The target is a stress-response A/B barrel domain-containing protein from Alphaproteobacteria; the sequence shown may be one domain of it. The binder is an antibody Fv, and residues are numbered sequentially along each chain shown.

Target sequence: MINHIVLFKFKESLSLQDIDHLFTQIRKLSEFFPGIQNFSWGPNNSSYGLNRGFEYALFLQFDSEETRKQYGAHPLNEEISEKIVRPALENGLESSLVVDFETV

Starting design, the first parent sequence: VH: QVQLVQSGAEVKKPGASVKVSCRASGYTYDYIIFHWVRQAPGQGLEWMGWSYLNNGQTNYTQKFQGRVTLTTDTSINTAYMELSRLRPDDTAVYYCARLAFDLERGFALDPWGQGTLVTVSS VL: QSVLTQPPSASGSPGQSVTISCTGTSNDFGYGYFVSWYQHHPGKAPKLMIYEASKRPSGVPDRFSGSKSGNTASLTVSGLQAEDEADYYCNSVLNANTWVFGGGTKLTVL

Computed backbone of the complex, before any changes:
């Protein structure tokens, strides 16, 4: 199992409906791959004061490296990234943080 | 409004090749995934493969491996399907279709091209 | 290579309802509900009637409906009209790279 976490800093101009739409499209994309499971997302509600402006997170798991490669290289992933995610980010890709790890 | 316009009907002899074009209009960028589907006389729809306009990435069914070549030309928003070593049972209408990905159509094939009849006979 | 099974034919009289099934394995329907239905009149391009198992695109009459339960998707055509006489295909995504059509059902309006 490979855990995939993405944190986002969205433009202040985005409505809650815009954000919901964005994550709905990512969820549909994740369901396109049989090897992806446990997709979830939500607002960052940490009380530590350490969010660094990352207001939203998503989580999913890949069952294998092959699934991760298929996901990362897929044309629909590129389309969502370019048409939906990147325009929503405050400062482009610098406003996203990606962490992948295997459970130890 | 996206439209797909295909090249005209073709008549070929066994052993030849055919190249069918599919041009997309109504797009301002190159995120188009073209699917190819054929229907032989008296048969159902048969999925052949897809190509991605942006970078030429492809995938196609094992049945056509070694005989089908899917290519793209981003400068004219066009995908091509070339089928080689034609046999009489390759006689079919060949369709292109776009993979939609939006809230109104989900992951579905819409729109479709008008179809291209390819006849393979001696 | 159809791994999705449809009845080869179905029929009904004008005004009746007909249901067409599309049955596969769990792998045929993936993790989601990415079943679509296409109406195909001879000599014309296939037309999208249902997406995501049960949703209608704009312009499709509400007498067309879809559902999915387990490994079986269904297309129901109510209030049959003569123009509904066509071939109907289910389509699914086995994975992000592989697509499959059912064998098709010829719907006859008596």

Nothing here was made or tested in a laboratory: the structures and the effects on binding are all computed predictions.

## Trial 1

Problem. In CDR-L3, VL Val93 rests on target Phe32, and VL Asn97 makes only slight contact with target His74. What is the likely effect of VL Val93→His + Asn97→Gln?

Solution. Likely a loss in binding, by prediction. The variant has no reliable modelled pose, so its new contacts cannot be read. One plausible reason is that His is more polar than Val and suits the aromatic face of Phe32 less well, but the two substitutions are not separated. The parent sequence stays.

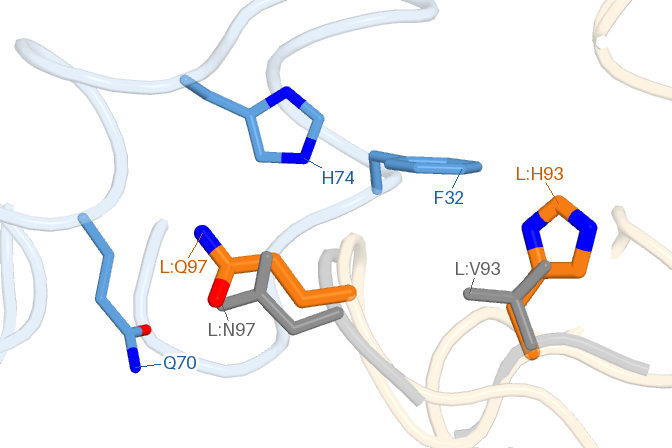
Close-up of VL Val93→His and Asn97→Gln laid onto the earlier design's pose, with old side chains gray, new ones orange and target residues Phe32, Gln70 and His74 blue. Each close-up shows one of several predicted models, with close polar atoms joined by dashes; the text follows the consensus of the predictions, so the two can differ.

## Trial 2

Problem. VH Phe107, in CDR-H3, touches target Lys28, Phe32 and Leu76. VL Glu52, in CDR-L2, forms a salt bridge with the same Lys28. Does VH Phe107→Glu + VL Glu52→Asp lose or gain affinity relative to the parent sequence?

Solution. It is predicted to lose affinity, and by a large margin. No trustworthy pose shows where the new side chains go. Asp keeps the negative charge of Glu, whereas Glu107 puts a charge where an aromatic ring met Phe32 and Leu76. That may be the costlier change, though the pair was tried only together. The parent sequence is unchanged.

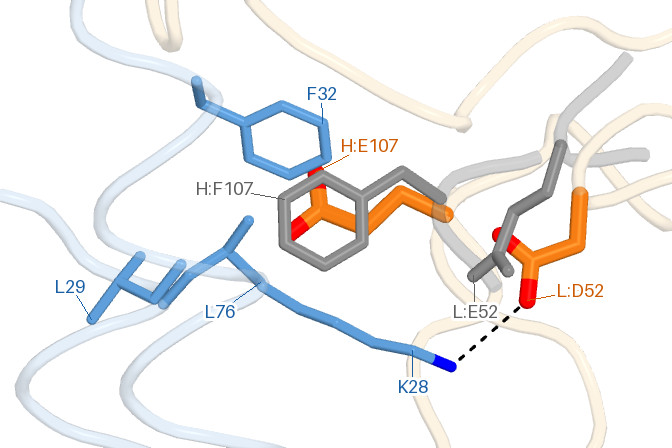
Close-up of VH Phe107→Glu and VL Glu52→Asp, with target residues Lys28, Leu29, Phe32 and Leu76.

## Trial 3

Problem. VL Phe34, in CDR-L1, lies against target Glu31 and Phe32, while VL Glu52 keeps its salt bridge with target Lys28. Does VL Phe34→Tyr + Glu52→Leu strengthen or weaken the complex with the target?

Solution. The prediction is that it weakens it. Again the modelled pose is too uncertain to give new contacts. Leu has no charge with which to pair with Lys28, which may explain part of the loss; the share due to Tyr34 is unknown. The parent sequence stays.

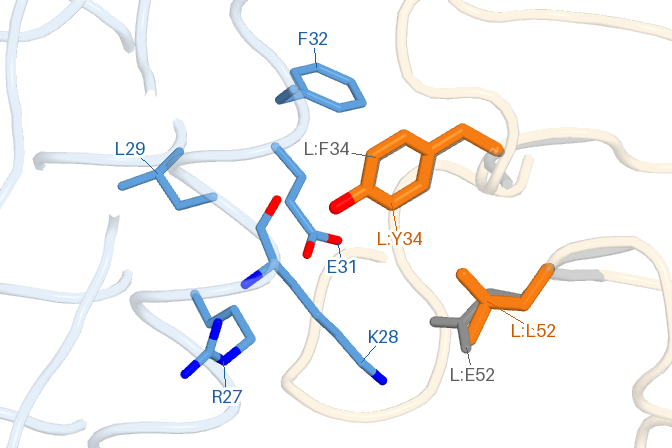
Close-up of VL Phe34→Tyr and Glu52→Leu laid onto the earlier design's pose, with target residues Arg27, Lys28, Leu29, Glu31 and Phe32.

## Trial 4

Problem. VH Ile33, in CDR-H1, sits on target Pro75 and Leu76. What is the likely effect of VH Ile33→Arg?

Solution. Likely a loss in binding, and the predicted drop is large. This substitution stands alone, so the loss belongs to it. The pose cannot be relied on, but a probable reason is that a long, charged side chain replaces a greasy one beside two apolar residues. The parent sequence stays.

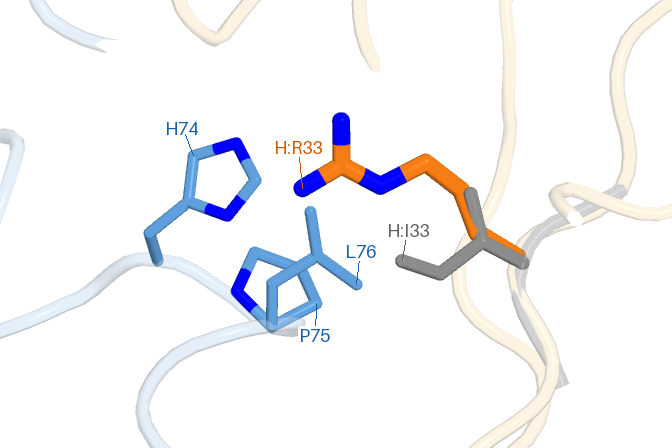
Close-up of VH Ile33→Arg laid onto the earlier design's pose, with target residues His74, Pro75 and Leu76.

## Trial 5

Problem. VH Asn55, in CDR-H2, only grazes target Glu78. VL Trp99, in CDR-L3, lies against target Phe32. Does VH Asn55→Glu + VL Trp99→Ile lose or gain affinity relative to the parent sequence?

Solution. It is expected to lose affinity. No dependable pose is available. Glu55 would bring a negative charge near the negative Glu78, a likely source of repulsion, but the exchange of Trp99 could matter as well. The parent sequence is kept.

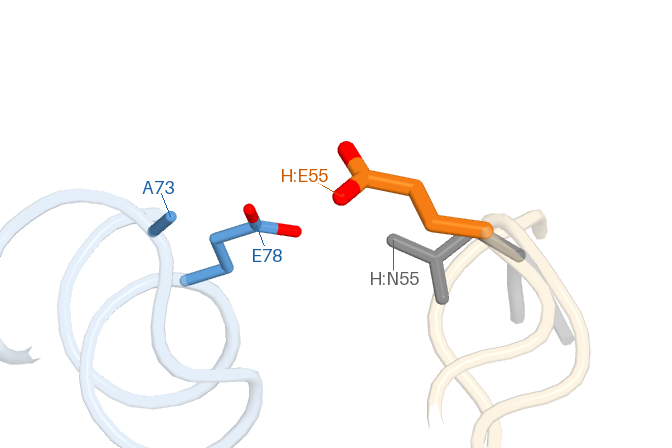
Close-up of VH Asn55→Glu, with target residues Ala73 and Glu78.

## Trial 6

Problem. VL Tyr31, in CDR-L1, touches target Pro34. Does VL Tyr31→Leu strengthen or weaken the complex with the target?

Solution. By prediction it does neither. Leu31 leaves Pro34 and has only a faint contact with target Glu31. Elsewhere, VH Phe107 gains target Leu29 but loses Leu76, and VL Glu52 lies closer along Lys28. These small exchanges may simply balance. With no clear gain, Tyr31 remains in the parent sequence.

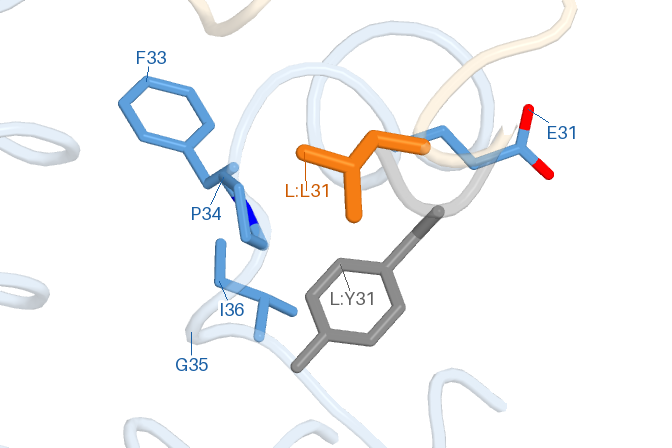
Close-up of VL Tyr31→Leu, with target residues Glu31, Phe33, Pro34, Gly35 and Ile36.

## Trial 7

Problem. VH Phe101, in CDR-H3, touches target Gln25, Leu76 and Ile80. What is the likely effect of VH Phe101→Val?

Solution. Likely a gain in binding, according to the prediction. Val101 keeps Leu76 and Ile80, gives up Gln25 and adds Glu79. VH Phe107 also reaches Ile80, although VH Arg98 now sits near the like-charged Lys83. A small aliphatic side chain evidently still suits this apolar spot, but the contacts do not fully explain why it does better. Val101 is carried forward in the new parent sequence.

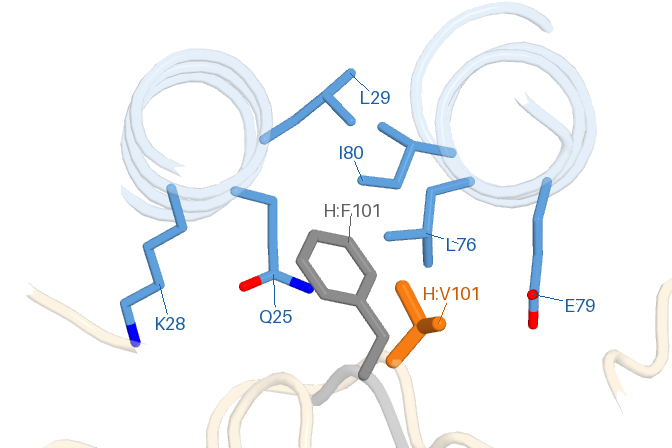
Close-up of VH Phe101→Val, with target residues Gln25, Lys28, Leu29, Leu76, Glu79 and Ile80.

## Trial 8

Problem. In this parent sequence VH Phe107 touches target Lys28, Leu29, Phe32, Leu76 and Ile80. Does VH Phe107→Leu lose or gain affinity relative to the parent sequence?

Solution. The model has it losing affinity. Leu107 keeps only Phe32 and Leu76. VH Leu99 also leaves Leu76, and VL Phe34 and Glu52 lose contacts with Glu31 and Lys28; new contacts from VH Leu103 to Ile84 and VL Ala96 to His74 do not make up for this. Leu is probably too small to cover what the aromatic ring covered. Phe107 stays.

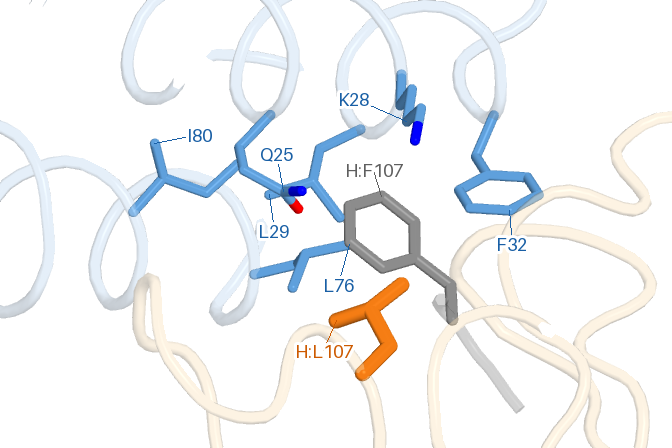
Close-up of VH Phe107→Leu, with target residues Gln25, Lys28, Leu29, Phe32, Leu76 and Ile80.

## Trial 9

Problem. VH Trp50, in CDR-H2, rests on target Pro75. VH Gly106, in CDR-H3, has no lasting contact with the target. Does VH Trp50→Tyr + Gly106→Ile strengthen or weaken the complex with the target?

Solution. It is predicted to strengthen it. Tyr50 exchanges Pro75 for a hydrogen bond to His74, and Ile106 now touches Lys28 and Ile80. The backbones of VH Asp102 and Glu104 gain hydrogen bonds to Gln25 and Lys28, while VH Leu99 loses Leu76. Ile106 probably helps by adding greasy surface where Gly had none, but the pair shares the credit. Both substitutions enter the parent sequence.

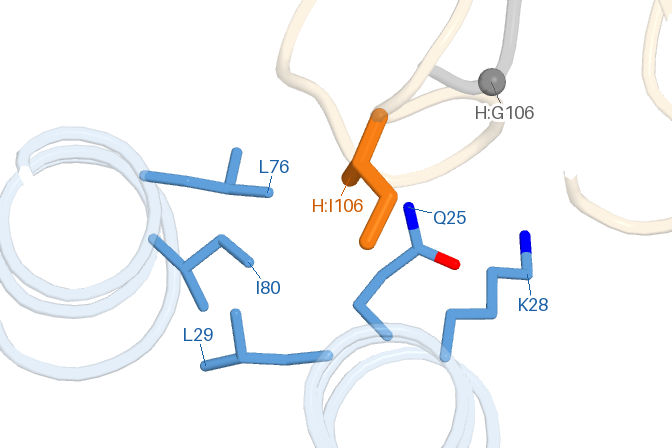
Close-up of VH Gly106→Ile, with the old binder laid onto the new pose and target residues Gln25, Lys28, Leu29, Leu76 and Ile80.

## Trial 10

Problem. VH Tyr52, in CDR-H2, touches target Pro75 and Glu78 and hydrogen-bonds to Glu78. VH Phe107 covers target Lys28, Phe32 and Leu76. What is the likely effect of VH Tyr52→Lys + Phe107→Arg?

Solution. Likely a loss in binding, with a large predicted drop. The pose is not dependable. Lys52 could in principle attract Glu78, but Arg107 would set a positive charge near the positive Lys28, which may well be unfavorable. The two effects cannot be separated. The parent sequence stays.

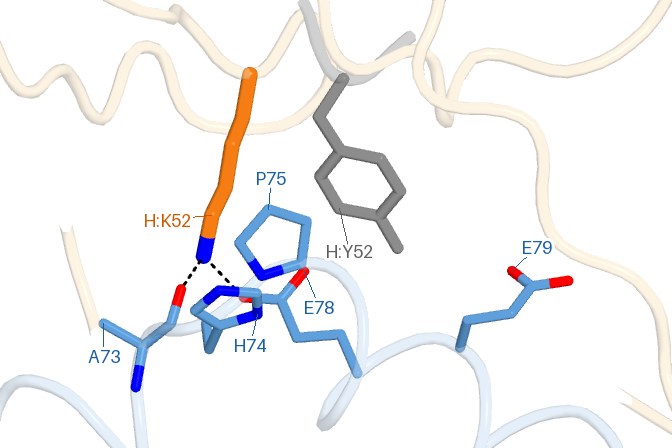
Close-up of VH Tyr52→Lys, with target residues Ala73, His74, Pro75, Glu78 and Glu79.

## Trial 11

Problem. VH Arg105, in CDR-H3, makes only light contact with target Gln25. Does VH Arg105→Ser lose or gain affinity relative to the parent sequence?

Solution. It is predicted to lose a great deal of affinity. So slight a contact does not account for so large an effect, and there is no reliable pose to consult. Arg105 may matter in some way other than by touching the target, but that is a guess. It stays in the parent sequence.

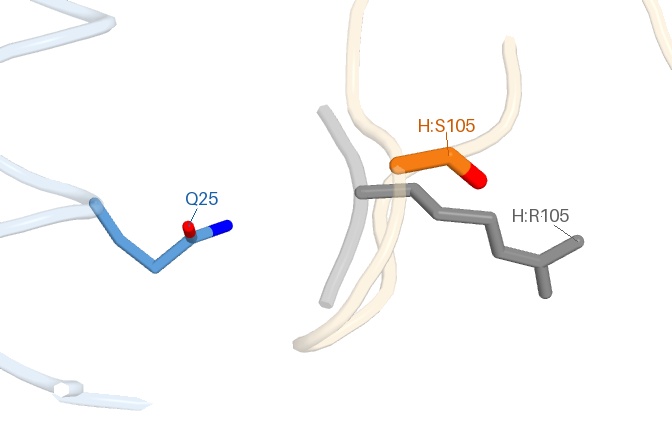
Close-up of VH Arg105→Ser, with target residue Gln25.

## Trial 12

Problem. VH Tyr31, in CDR-H1, touches target Glu79, Glu82 and Lys83, with a hydrogen bond to Glu82 and a backbone one to Lys83. VL Asn97 touches Phe32 and hydrogen-bonds to His74. Does VH Tyr31→Thr + VL Asn97→Asp strengthen or weaken the complex with the target?

Solution. The prediction is that it strengthens it. Thr31 hydrogen-bonds to Glu79 and keeps the backbone bond to Lys83; Asp97 keeps its bond to His74 and touches it more fully. VH Tyr52 moves its hydrogen bond from Glu78 to Glu79, while VL Trp99 leaves Phe32. Both new side chains are small and polar, in keeping with these polar neighbors, but neither can claim the gain alone. Both are carried forward.

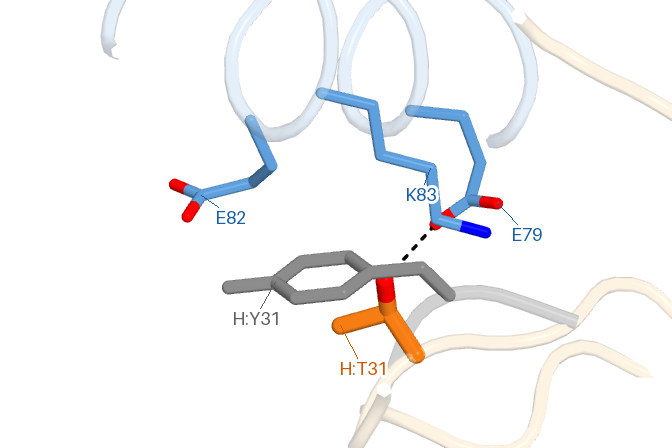
Close-up of VH Tyr31→Thr, with target residues Glu79, Glu82 and Lys83.

## Trial 13

Problem. VH Arg105 still only brushes target Gln25, and VL Tyr31 now rests on target Glu31. What is the likely effect of VH Arg105→Ser + VL Tyr31→Arg?

Solution. Likely a loss in binding, by prediction. Ser105 touches Gln25 as lightly as before. Arg31 stays on Glu31 and adds a hydrogen bond to the backbone of Ile36. Meanwhile VH Ile106 loses Leu76 and Ile80, a loss of apolar contact that may outweigh the gain, even though VH Ile33 and Leu99 now reach Leu76. The parent sequence stays.

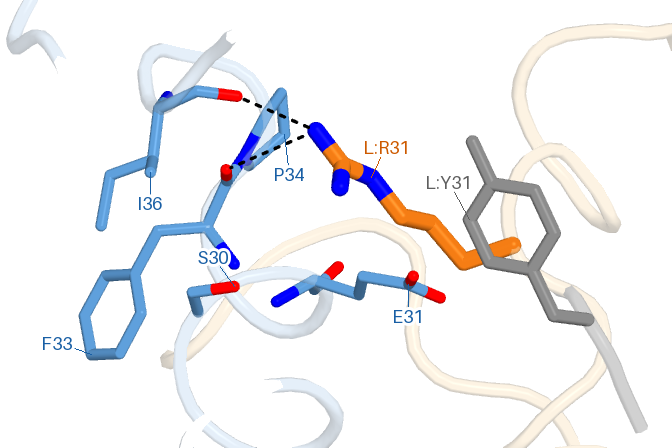
Close-up of VL Tyr31→Arg, with target residues Ser30, Glu31, Phe33, Pro34 and Ile36.

## Trial 14

Problem. VH Val101 touches target Glu79 and Ile80. VL Asp97 touches Phe32 and His74, with a hydrogen bond to His74. Does VH Val101→Met + VL Asp97→Thr lose or gain affinity relative to the parent sequence?

Solution. It is modelled as losing affinity heavily. Met101 is longer and adds Lys83 and Ile84, yet Thr97 keeps only a trace of Phe32. The hydrogen bonds from VH Tyr50 to His74 and from the VH Leu103 backbone to Gln25 also go. Lost polar links may contribute, but the contacts do not settle which substitution costs more. The parent sequence stays.

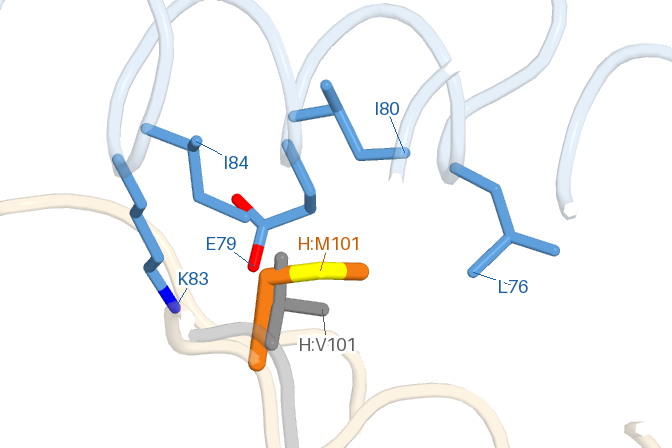
Close-up of VH Val101→Met, with target residues Leu76, Glu79, Ile80, Lys83 and Ile84.

## Trial 15

Problem. VH Leu99, in CDR-H3, lightly meets target Leu76. VL Tyr33, in CDR-L1, touches target Lys28 and Glu31. Does VH Leu99→Asn + VL Tyr33→Val strengthen or weaken the complex with the target?

Solution. It is expected to weaken it. The pose shifts: Asn99 touches Leu76 more fully, but Val33 reaches nothing, probably because it is much smaller than Tyr. VH Glu104 gains a salt bridge with Lys28, while VH Tyr50 loses its hydrogen bond to His74 and VH Thr31 its backbone bond to Lys83. The blame stays shared, and the parent sequence stays.

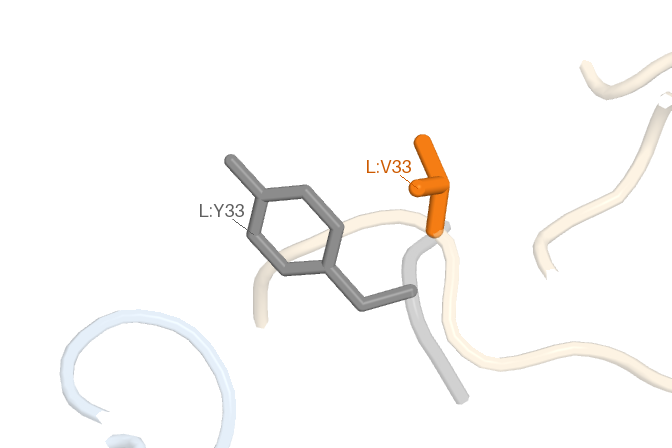
Close-up of VL Tyr33→Val, with the old binder laid onto the new pose and no target residue close enough to be drawn.

## Trial 16

Problem. VL Tyr31 rests on target Glu31, and VL Asp97 touches Phe32 and His74 with a hydrogen bond to His74. What is the likely effect of VL Tyr31→Trp + Asp97→Tyr?

Solution. Likely no real change, by prediction. Trp31 loses the target, and Tyr97 touches His74 without the hydrogen bond. VH Tyr50 loses its bond to His74 too. Against that, VH Ile33 and Leu99 reach Leu76, and these apolar contacts may offset the losses. The parent sequence is kept.

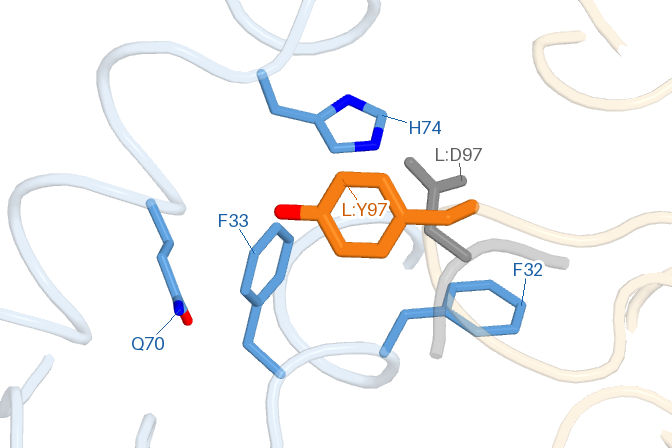
Close-up of VL Asp97→Tyr, with target residues Phe32, Phe33, Gln70 and His74.

## Trial 17

Problem. VH Tyr52 touches target Pro75, Glu78 and Glu79, with a hydrogen bond to Glu79. VH Phe107 covers Lys28, Phe32 and Leu76. Does VH Tyr52→Lys + Phe107→Val lose or gain affinity relative to the parent sequence?

Solution. It is predicted to lose affinity by a wide margin. Lys52 does form salt bridges with Glu78 and Glu79, but Val107 keeps only Phe32. The hydrogen bonds from VH Tyr50 to His74 and from the VH Leu103 backbone to Gln25 disappear as well. The new charge pairs apparently do not repay the lost aromatic contact, though the two substitutions remain unseparated. The parent sequence stays.

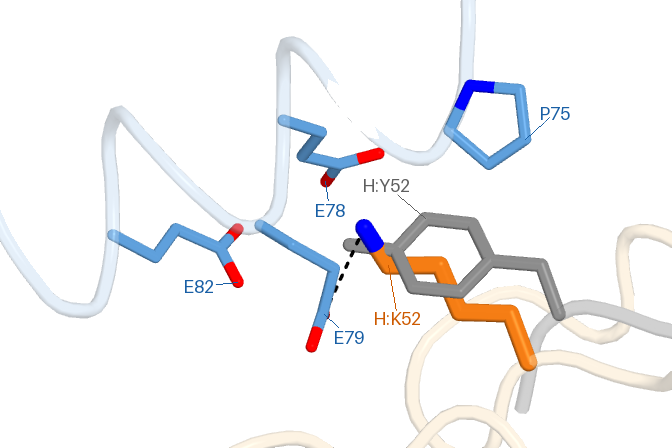
Close-up of VH Tyr52→Lys, with target residues Pro75, Glu78, Glu79 and Glu82.

## The best design

The best design is the parent sequence set in trial 12. It carries VH Tyr31→Thr, Trp50→Tyr, Phe101→Val and Gly106→Ile, and VL Asn97→Asp. It is predicted to bind far better than the starting design, though its modelled interface earns only moderate confidence.

Final design: VH: QVQLVQSGAEVKKPGASVKVSCRASGYTYDTIIFHWVRQAPGQGLEWMGYSYLNNGQTNYTQKFQGRVTLTTDTSINTAYMELSRLRPDDTAVYYCARLAVDLERIFALDPWGQGTLVTVSS VL: QSVLTQPPSASGSPGQSVTISCTGTSNDFGYGYFVSWYQHHPGKAPKLMIYEASKRPSGVPDRFSGSKSGNTASLTVSGLQAEDEADYYCNSVLNADTWVFGGGTKLTVL

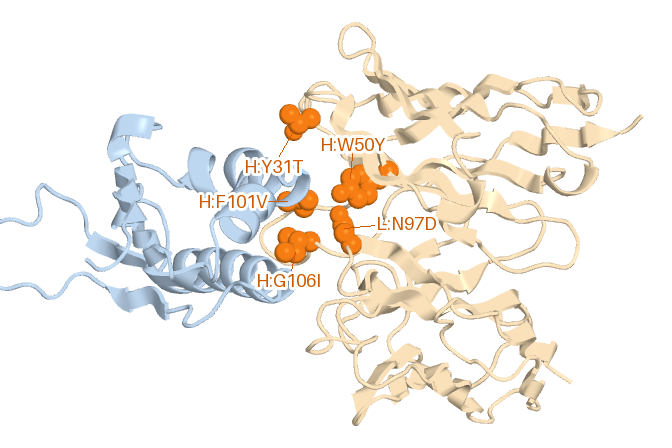
The whole final complex, with the target pale blue, the binder pale orange and the side chains that differ from the start shown as orange spheres.

## What this target wants from a binder

The predictions favor a greasy center built by the heavy chain. VH Phe107 should stay a large aromatic over target Lys28, Phe32 and Leu76: Leu alone costs affinity, and Glu, Arg and Val all appear in losing pairs. VH Ile33 should stay apolar beside Pro75 and Leu76, since Arg alone is heavily penalized. At VH 101, near Ile80, Val is favored over Phe. Ile at VH 106 looks helpful, though it arrived together with Tyr50.

Around that center, polar partners suit the charged and polar target residues. Thr at VH 31 and Asp at VL 97 came in together with a gain, near Glu79 and His74. VH Tyr52 looks better kept than changed to Lys, and VL Glu52 is best left opposite Lys28, but both were tested only in pairs. VH Arg105 should be kept: Ser loses even alone, for reasons the contacts do not show. VL Tyr31 is more forgiving, as Leu there changes little.

What to avoid, on these predictions, is a charge set into the apolar center, or a small side chain where Phe107 does its covering. New salt bridges at the rim should not be expected to pay for contacts lost in the middle.